The target was a bacterial protein annotated as a transcriptional repressor PaaX-like central Cas2-like domain-containing protein.

Target sequence: MTLRLTKSGERKVFEIYVNDLKINKPKEWDKNWRILIFDIPVKLNSARTALRRKVKDLGFYQFQGSVWFYPYPCEDEILTIAEFFKVSEYIEVITANKILHEEELRKYFKL

Starting nanobody, numbered sequentially along the chain: QVKLEESGGGLVQAGGSLRLSCAASGRTSSIYIVGWFRQTPGKERELVAAIYRRSGSAHYADSVKGRFTISRDNAKSTVYLQMNSLKPEDTAVYYCAAKRRRVMSLYWGPGTQVTVSS

This is the structural model for those sequences.
């Protein structure tokens, strides 16, 4: 038997994940970078502002307004945030093993 | 479809421990968050703990922090809730729930009873 919460109850669960979301920091860095990029339409500016504030609070390095770096696996956490703000179609997370400004970012993240 | 099945519930004395398991079967590849909820009669389900399958990031309700630990074994498609220092107020039906990418609703298991006697 499958029990389902109401849509209101499911939204409350989702809000808890976003409000208290923390990203696990592995003891060993895999030497990859996660780059969040987005292009959110002006009509969704409040969602864009909320996304930026949340990723800043999570400790992402801001390269540009819509380009943010992080060293640890976080794609699913970012997806959770983007789905909550209904902007998941406007974001991407790229995993890269080399970036131009690696020395600066390693210093920032103390790696 | 995704099927969830909880196990490990039962009767335990206050101060004791239990370990709940949630085994997922079916199309599990898109499941990325698994959580434990609990419910007492007449009350809404409350989130107890949740874990991201890939990263291991975890969240806990304040009432269980320091006593409960959520973990996963991705090879077995199974998530565990280690419950230590159990209290009578932890008595509830515990449900496993899974979130798939791009699906807003949750998949639920049938639940397992945990009873903590004083």
């Amino acid at each position: 038997m499958t029990l389902r919460l109401t849509k209101s109850g499911e939204r409350k669960v989702f809000e808890i994940y976003v409000n208290d979301l923390k990203i696990n920091k592995p003891k060993e860095w895999d030497k990859n970078w996660r780059i969040l990029i987005f292009d959110i339409p002006v009509k969704l500016n409040s969602a864009r502002t909320a996304l930026r504030r949340k990723v800043k609070d999570l400790g992402f390095y801001q390269f540009q307004g819509s380009v943010w770096f992080y060293p640890y696996p976080c794609e699913d956490e970012i997806l959770t945030i983007a789905e909550f703000f209904k902007v998941s179609e406007y974001i991407e997370v790229i995993t890269a093993n080399k970036i131009l400004h690696e020395e600066e970012l390693r210093k920032y993240f103390k790696l | 479809q995704v099927k969830l099945e909880e196990s490990g519930g039962g009767l335990v004395q206050a101060g004791g421990s239990l370990r709940l398991s949630c085994a997922a079967s079916g199309r599990t590849s898109s499941i990325y968050i698994v959580g434990w909820f609990r419910q007492t009669p007449g009350k809404e389900r409350e989130l107890v703990a949740a874990i991201y399958r890939r990263s291991g990031s975890a969240h806990y309700a304040d009432s269980v922090k320091g006593r409960f630990t959520i973990s996963r074994d991705n090879a077995k498609s199974t998530v565990y809730l280690q419950m230590n220092s159990l209290k009578p107020e932890d008595t509830a039906v515990y449900y496993c729930a899974a979130k798939r990418r791009r699906v807003m609703s949750l998949y639920w298991g049938p639940g397992t009873q945990v009873t903590v006697s004083s």

All structures and binding outcomes here are computer predictions, not measurements.

The first trial changed the binder's Tyr52 to Phe and Arg102 to Gly, which was predicted to boost binding. In CDR2, Tyr52 had packed against target Asp76, Glu77 and Thr80 and hydrogen-bonded to Thr80. Phe gave up that bond but kept the packing and added target Leu21, a natural partner for a nonpolar ring. In CDR3, Gly102 only grazed target Glu83, which the arginine's backbone had bonded. Either mutation could have driven the gain, and both entered the running best.

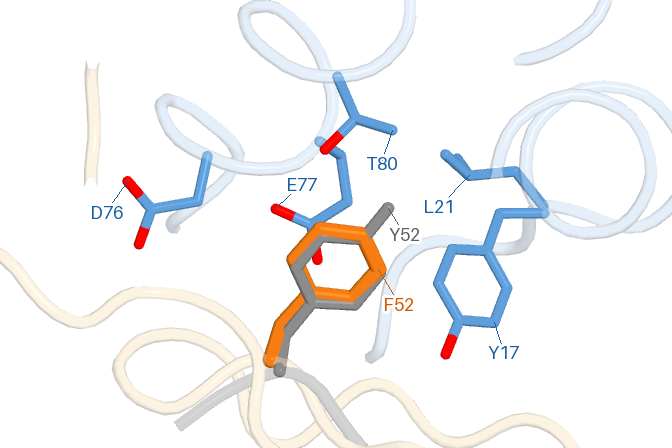
Tyr52 to Phe near target Leu21, Asp76, Glu77 and Thr80, with the old side chain gray, the new one orange and target residues blue. Only one of the repeated predictions is pictured each time, with dashes for its possible hydrogen bonds; some don't hold up in repeat predictions, and the text doesn't count them.

With Tyr32 to His and Arg101 to Ser included, the binder was expected to outbind the running best. In CDR1, His32 kept the tyrosine's packing on target Asp76 and Leu79, trading a hydrogen bond to Glu83 for one to the Asp76 backbone. Ser101 surrendered the arginine's salt bridge with Asp76, but the pose shifted and the backbones of binder Arg53 and Arg54 bonded to that aspartate. Smaller side chains may have let CDR2 settle against it. Both mutations were kept.

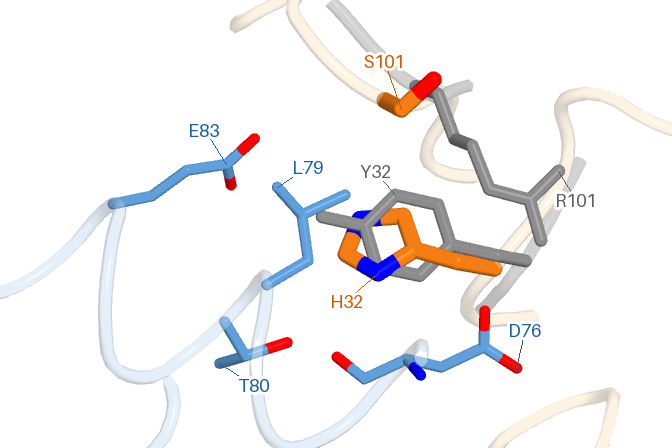
Tyr32 to His and Arg101 to Ser near target Asp76, Leu79, Thr80 and Glu83.

With Ala58 to Ser in CDR2 and Ser105 to Trp in CDR3 introduced, predicted affinity fell sharply. Neither original residue had touched the target steadily, and the variant had no reliable pose, so contacts could not explain the loss.

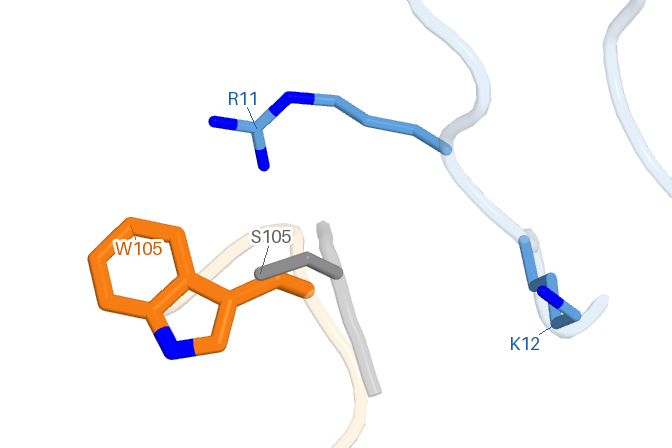
Ser105 to Trp, laid onto the earlier pose, near target Arg11 and Lys12.

Given Ser57 to His and Ser105 to Trp, the binder was predicted to bind much worse. In CDR2, Ser57 had hydrogen-bonded to target Glu77 and the backbone of Lys22 and Asn24. His57 kept only the Glu77 bond and packed on Pro73, while Trp105 rested on target Glu10. The pose moved, and binder Arg53 and Arg54 lost their backbone bonds to Asp76. Sharing the tryptophan with the previous trial made it a suspect.

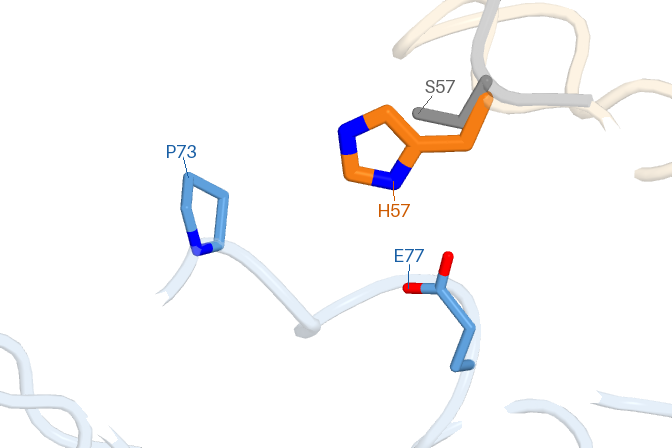
Ser57 to His near target Pro73 and Glu77, with the old binder laid onto the new pose.

The predicted effect of Ala50 to Ser with Ser105 to Trp, judged against the running best, was a reduction. Ala50 in CDR2 had made no steady contact; Ser50 brushed target Tyr17, and Trp105 barely reached Val13. A shifted pose brought framework Phe37 and Arg45 onto the target but again broke the backbone bonds to Asp76. The large indole appeared to earn little packing for its bulk.

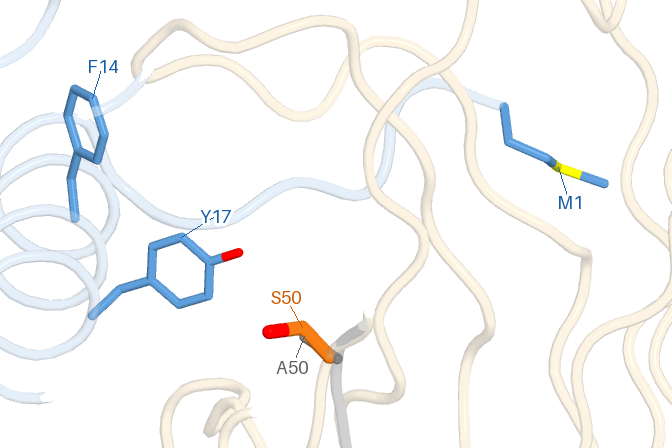
Ala50 to Ser near target Met1, Phe14 and Tyr17.

The variant combining Ser57 to His and Ser101 to Arg was classed as strongly affinity-lowering in the prediction. It replaced the hydrogen-bonding Ser57 and restored the long, charged side chain at 101, where serine had only skimmed target Leu79 and Glu83. No dependable pose emerged to show which change mattered.

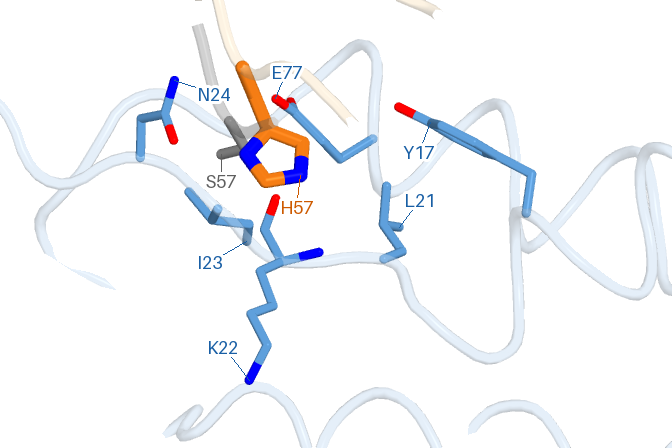
Ser57 to His near target Lys22, Ile23, Asn24 and Glu77.

In this binder, Ser101 to Arg together with Ser105 to Trp greatly reduced predicted binding. Arg101 packed on target Leu79 without recovering its former salt bridge, and Trp105 hardly touched Glu10. The pose shifted, and the backbone bonds from binder Arg53 and Arg54 to Asp76 were lost. The running best remained the design from the second trial.

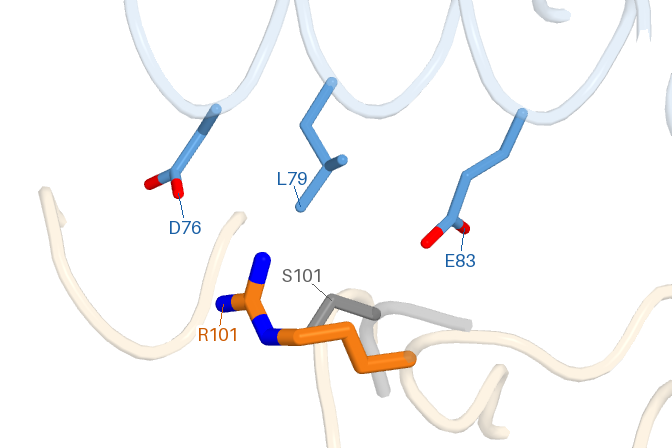
Ser101 to Arg near target Asp76, Leu79 and Glu83.

When Ala50 to Ser and Ser57 to His were included together, the binder was expected to outperform the running best. The new hydroxyl at 50 hydrogen-bonded to target Tyr17, and the serine also packed against it. His57 exchanged the bonds to the target backbone for packing on Pro73 and Glu77, while still bonding to Glu77. In the shifted pose, binder Phe37 met Val13, Phe52 regained Thr80 and His32 bonded to Asp76.

The backbone bonds from Arg53 and Arg54 vanished here too, so they were evidently dispensable. Both mutations had earlier appeared in weaker variants, suggesting either that Trp105 and Arg101 had masked their value or that they worked best together. Both were carried forward.

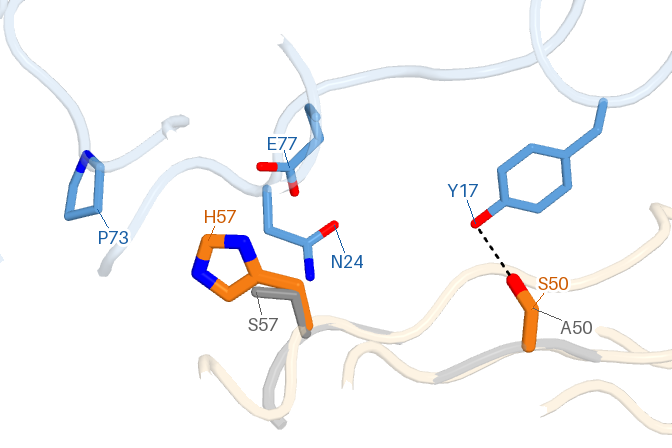
Ser57 to His and Ala50 to Ser near target Tyr17, Asn24, Pro73 and Glu77, with the old binder laid onto the new pose.

After Arg54 to Gln and Ser55 to Arg were introduced in CDR2, modelled affinity fell. Gln54 lost the salt bridge to target Asp76, while Arg55 replaced the serine's hydrogen bonds to Asp76 with salt bridges to Glu75 and Asp76. Positive charge suited this acidic patch, but moving it along the loop came with lost packing at binder Phe52, His57 and Leu106, which may have outweighed the new bridges.

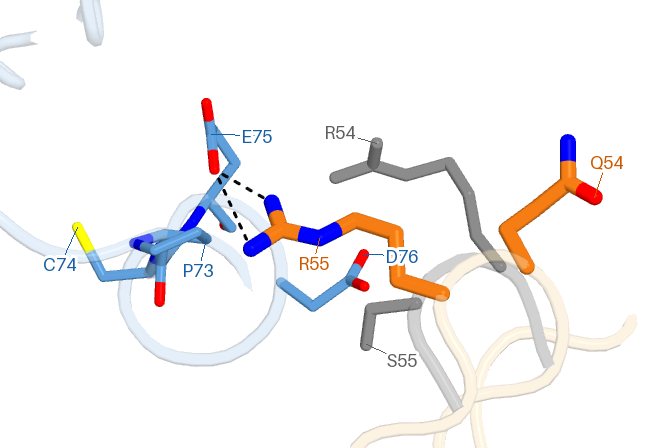
Ser55 to Arg and Arg54 to Gln near target Pro73, Glu75 and Asp76.

Given Ala58 to Ser and Ser105 to Trp, the updated running best was likewise predicted to bind far worse. By now the Ala58 backbone bonded to target Asn24, and Ser105 lay lightly against Glu10 and Phe14. The variant could not be placed with confidence. Tryptophan might have crowded that target helix, although it was never tested alone.

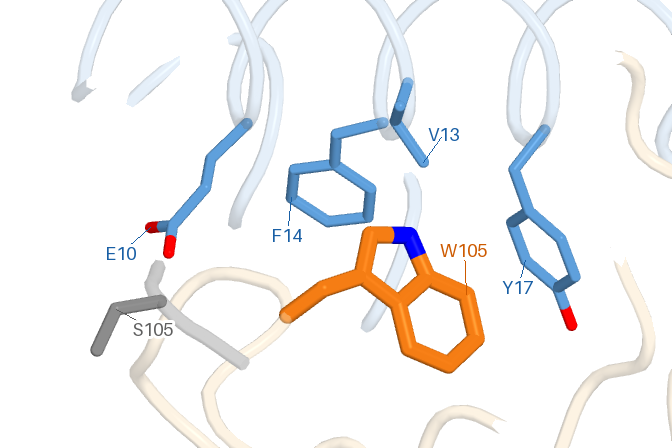
Ser105 to Trp near target Glu10, Val13, Phe14 and Tyr17.

The effect of Ser105 to Arg and Leu106 to Val on computed binding was a reduction. Arg105 packed on target Glu10 and Arg4, bringing two positive charges close together. The shorter Val106 touched Val13 instead of the leucine's partner, Phe14. Binder Ser50 also lost its bond to Tyr17, and Met104 its packing on Phe84. Repulsion and poorer coverage of the aromatic residues were both plausible causes.

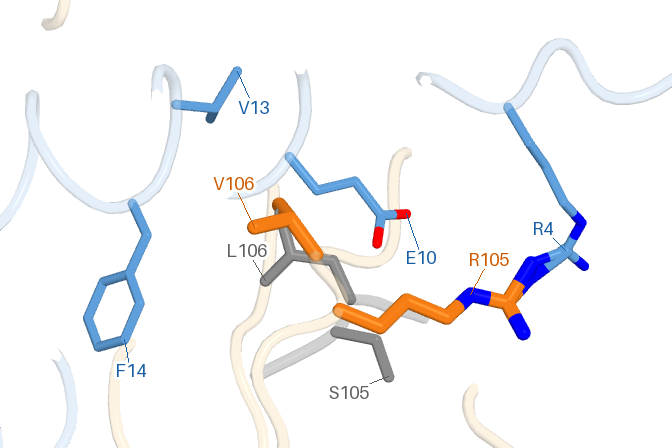
Leu106 to Val and Ser105 to Arg near target Arg4, Glu10, Val13 and Phe14.

The variant with Ser101 to Ala and Gly102 to Ile was predicted to be strongly affinity-lowering. Ala101 grazed target Glu83 as serine had, and Ile102 kept the backbone bond that glycine made to Glu83 in the running best. Binder His32 lost its packing on Asp76, but the contacts hardly accounted for so large a drop. A branched residue may have restricted a loop shape that glycine allowed.

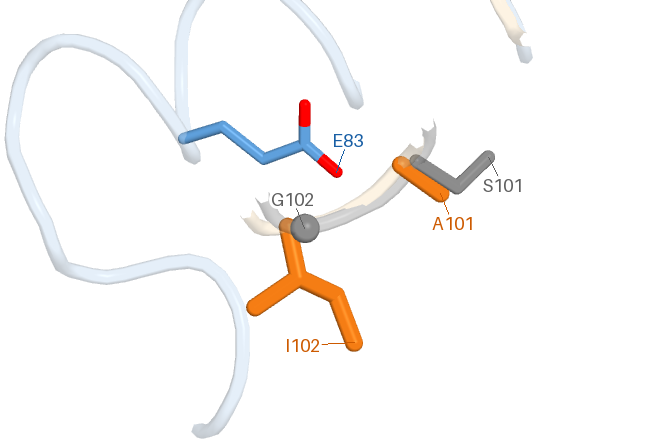
Gly102 to Ile and Ser101 to Ala near target Glu83.

In this binder, Arg54 to Tyr and Ser55 to Asp sharply reduced predicted binding. Both original residues had engaged target Asp76, by a salt bridge and hydrogen bonds respectively. No credible pose was found, but removing a positive charge and adding a negative one beside target Glu75, Asp76 and Glu77 would be expected to cause repulsion.

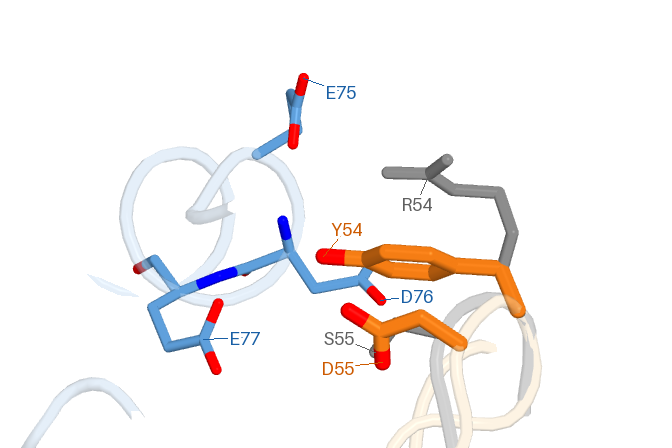
Arg54 to Tyr and Ser55 to Asp, laid onto the earlier pose, near target Glu75, Asp76 and Glu77.

With Phe52 to Tyr and Ala58 to Pro included, the binder was expected to fall far short of the running best. Tyrosine returned a hydroxyl to the ring that packed on target Leu21. Proline lacks a backbone NH and constrains the chain, which could have disturbed the bond from position 58 to target Asn24. Without a trustworthy pose, both explanations remained conjecture.

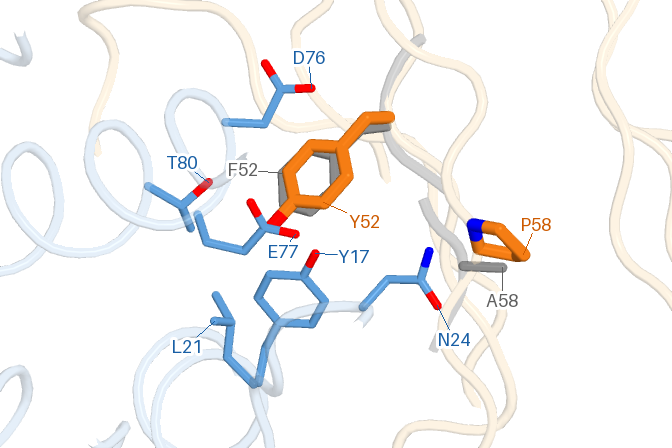
Phe52 to Tyr and Ala58 to Pro near target Leu21, Asn24, Asp76, Glu77 and Thr80.

With Ser50 to Thr and Leu106 to Glu introduced, computed affinity dropped steeply. Thr50 preserved the serine's bond and packing with target Tyr17. Glu106 still lay on target Phe14, but put a carboxylate where a hydrophobic side chain had been, probably the costlier change. The pose shifted, and binder Phe52 lost its packing on Leu21, as did His57 on Glu77.

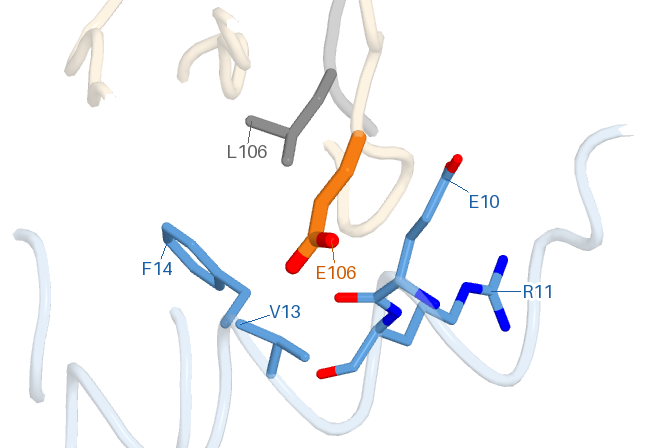
Leu106 to Glu near target Glu10, Arg11, Val13 and Phe14.

Given Gly102 to Phe and Leu106 to Ala, the binder was predicted to bind much less well. Phe102 kept the backbone bond to target Glu83 and packed on Leu79, which binder His32 ceased to touch. Ala106 was too short to reach Phe14 and only brushed Glu10. The ring seemed merely to take over an existing contact while the alanine abandoned another.

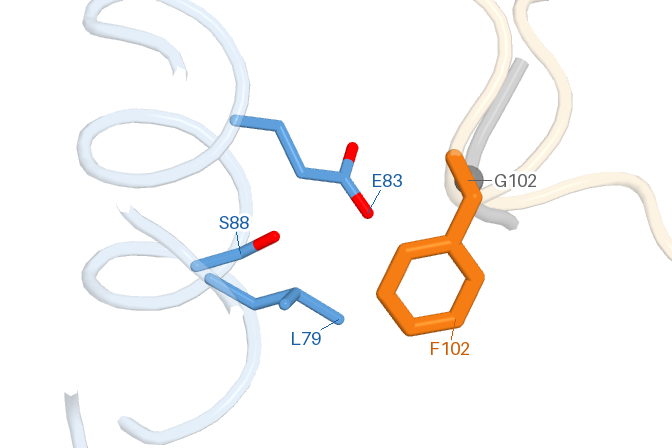
Gly102 to Phe near target Leu79, Glu83 and Ser88.

The predicted effect of His32 to Asn and Ile33 to Thr in CDR1 was a large reduction. His32 had bonded to target Asp76 and packed on Asp76 and Leu79, while Ile33 had spanned Tyr17 and Thr80. The variant's pose was uncertain, but these smaller polar residues would presumably have offered less packing surface.

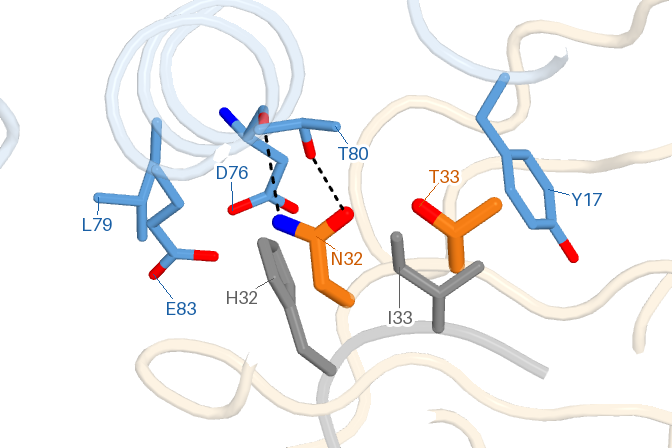
His32 to Asn and Ile33 to Thr near target Tyr17, Asp76, Leu79, Thr80 and Glu83.

The variant pairing Ile33 to Gln with His57 to Met was rated strongly affinity-lowering in the prediction. It too lacked a reliable pose. Glutamine would have brought a polar amide to the isoleucine's packing site, and methionine could not have replaced the histidine's hydrogen bond to target Glu77.

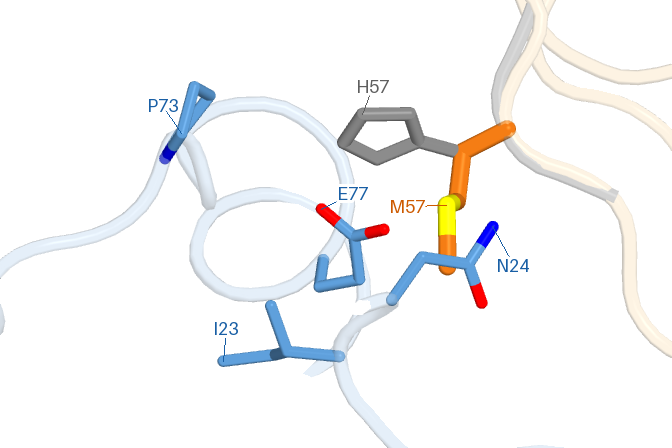
His57 to Met, laid onto the earlier pose, near target Ile23, Asn24, Pro73 and Glu77.

In this binder, Ile33 to Leu and Phe52 to Arg greatly reduced predicted binding, and no convincing pose emerged. Leucine kept the hydrophobic character at 33 but altered the shape. Arginine might have seemed suited to target Asp76 and Glu77, yet it removed the ring that also packed on Leu21 and Thr80.

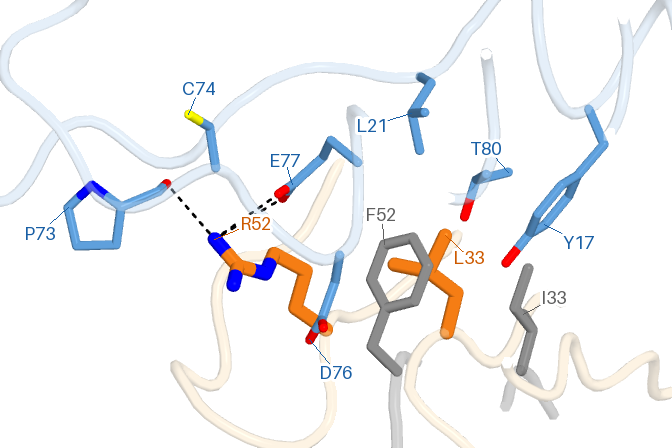
Phe52 to Arg and Ile33 to Leu near target Tyr17, Leu21, Asp76, Glu77 and Thr80.

The best design overall came from the eighth trial and carried Tyr32 to His, Ala50 to Ser, Tyr52 to Phe, Ser57 to His, Arg101 to Ser and Arg102 to Gly. It was predicted to bind far better than the start, with a confidently modelled interface.

Final sequence: QVKLEESGGGLVQAGGSLRLSCAASGRTSSIHIVGWFRQTPGKERELVASIFRRSGHAHYADSVKGRFTISRDNAKSTVYLQMNSLKPEDTAVYYCAAKRSGVMSLYWGPGTQVTVSS

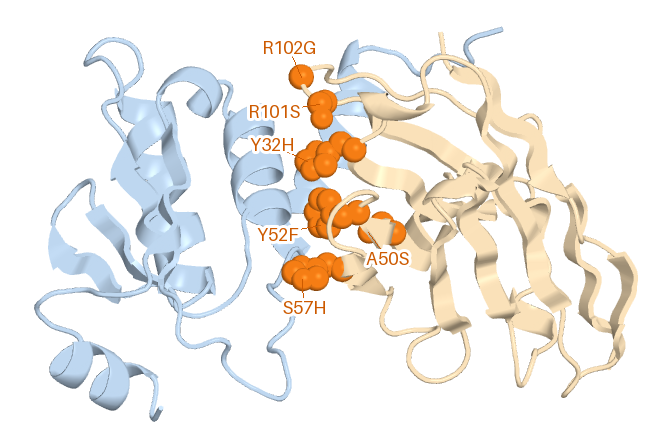
The whole final complex, with the target pale blue, the binder pale orange and side chains that differ from the start shown as orange spheres.

The predictions favored a binder that covered the target's exposed hydrophobic residues with nonpolar side chains. Binder Lys99, Met104 and Leu106 packed on target Phe14, with Met104 also reaching Phe84, while Ile33 and Leu47 met Tyr17, aided by a small hydroxyl residue at 50. Framework Phe37 and Trp108 covered target Val13 and Leu5, and a nonpolar ring at 52 linked Leu21 to the acidic helix.

Along that helix, the predictions favored hydrogen-bond donors and well-placed positive charges: binder His32, Arg54 and Ser55 for target Asp76, His57 for Glu77, and Lys99 for Glu83. Small residues were preferred at binder positions 101, 102 and 105, and Ala58 supplied a backbone bond to target Asn24. Because mutations came in pairs, these single-position preferences remained inferences. The changes to avoid were bulk at those small CDR3 positions, a shorter or charged residue at 106, replacement of Ile33, negative charge facing the acidic patch, and positive charge beside target Arg4.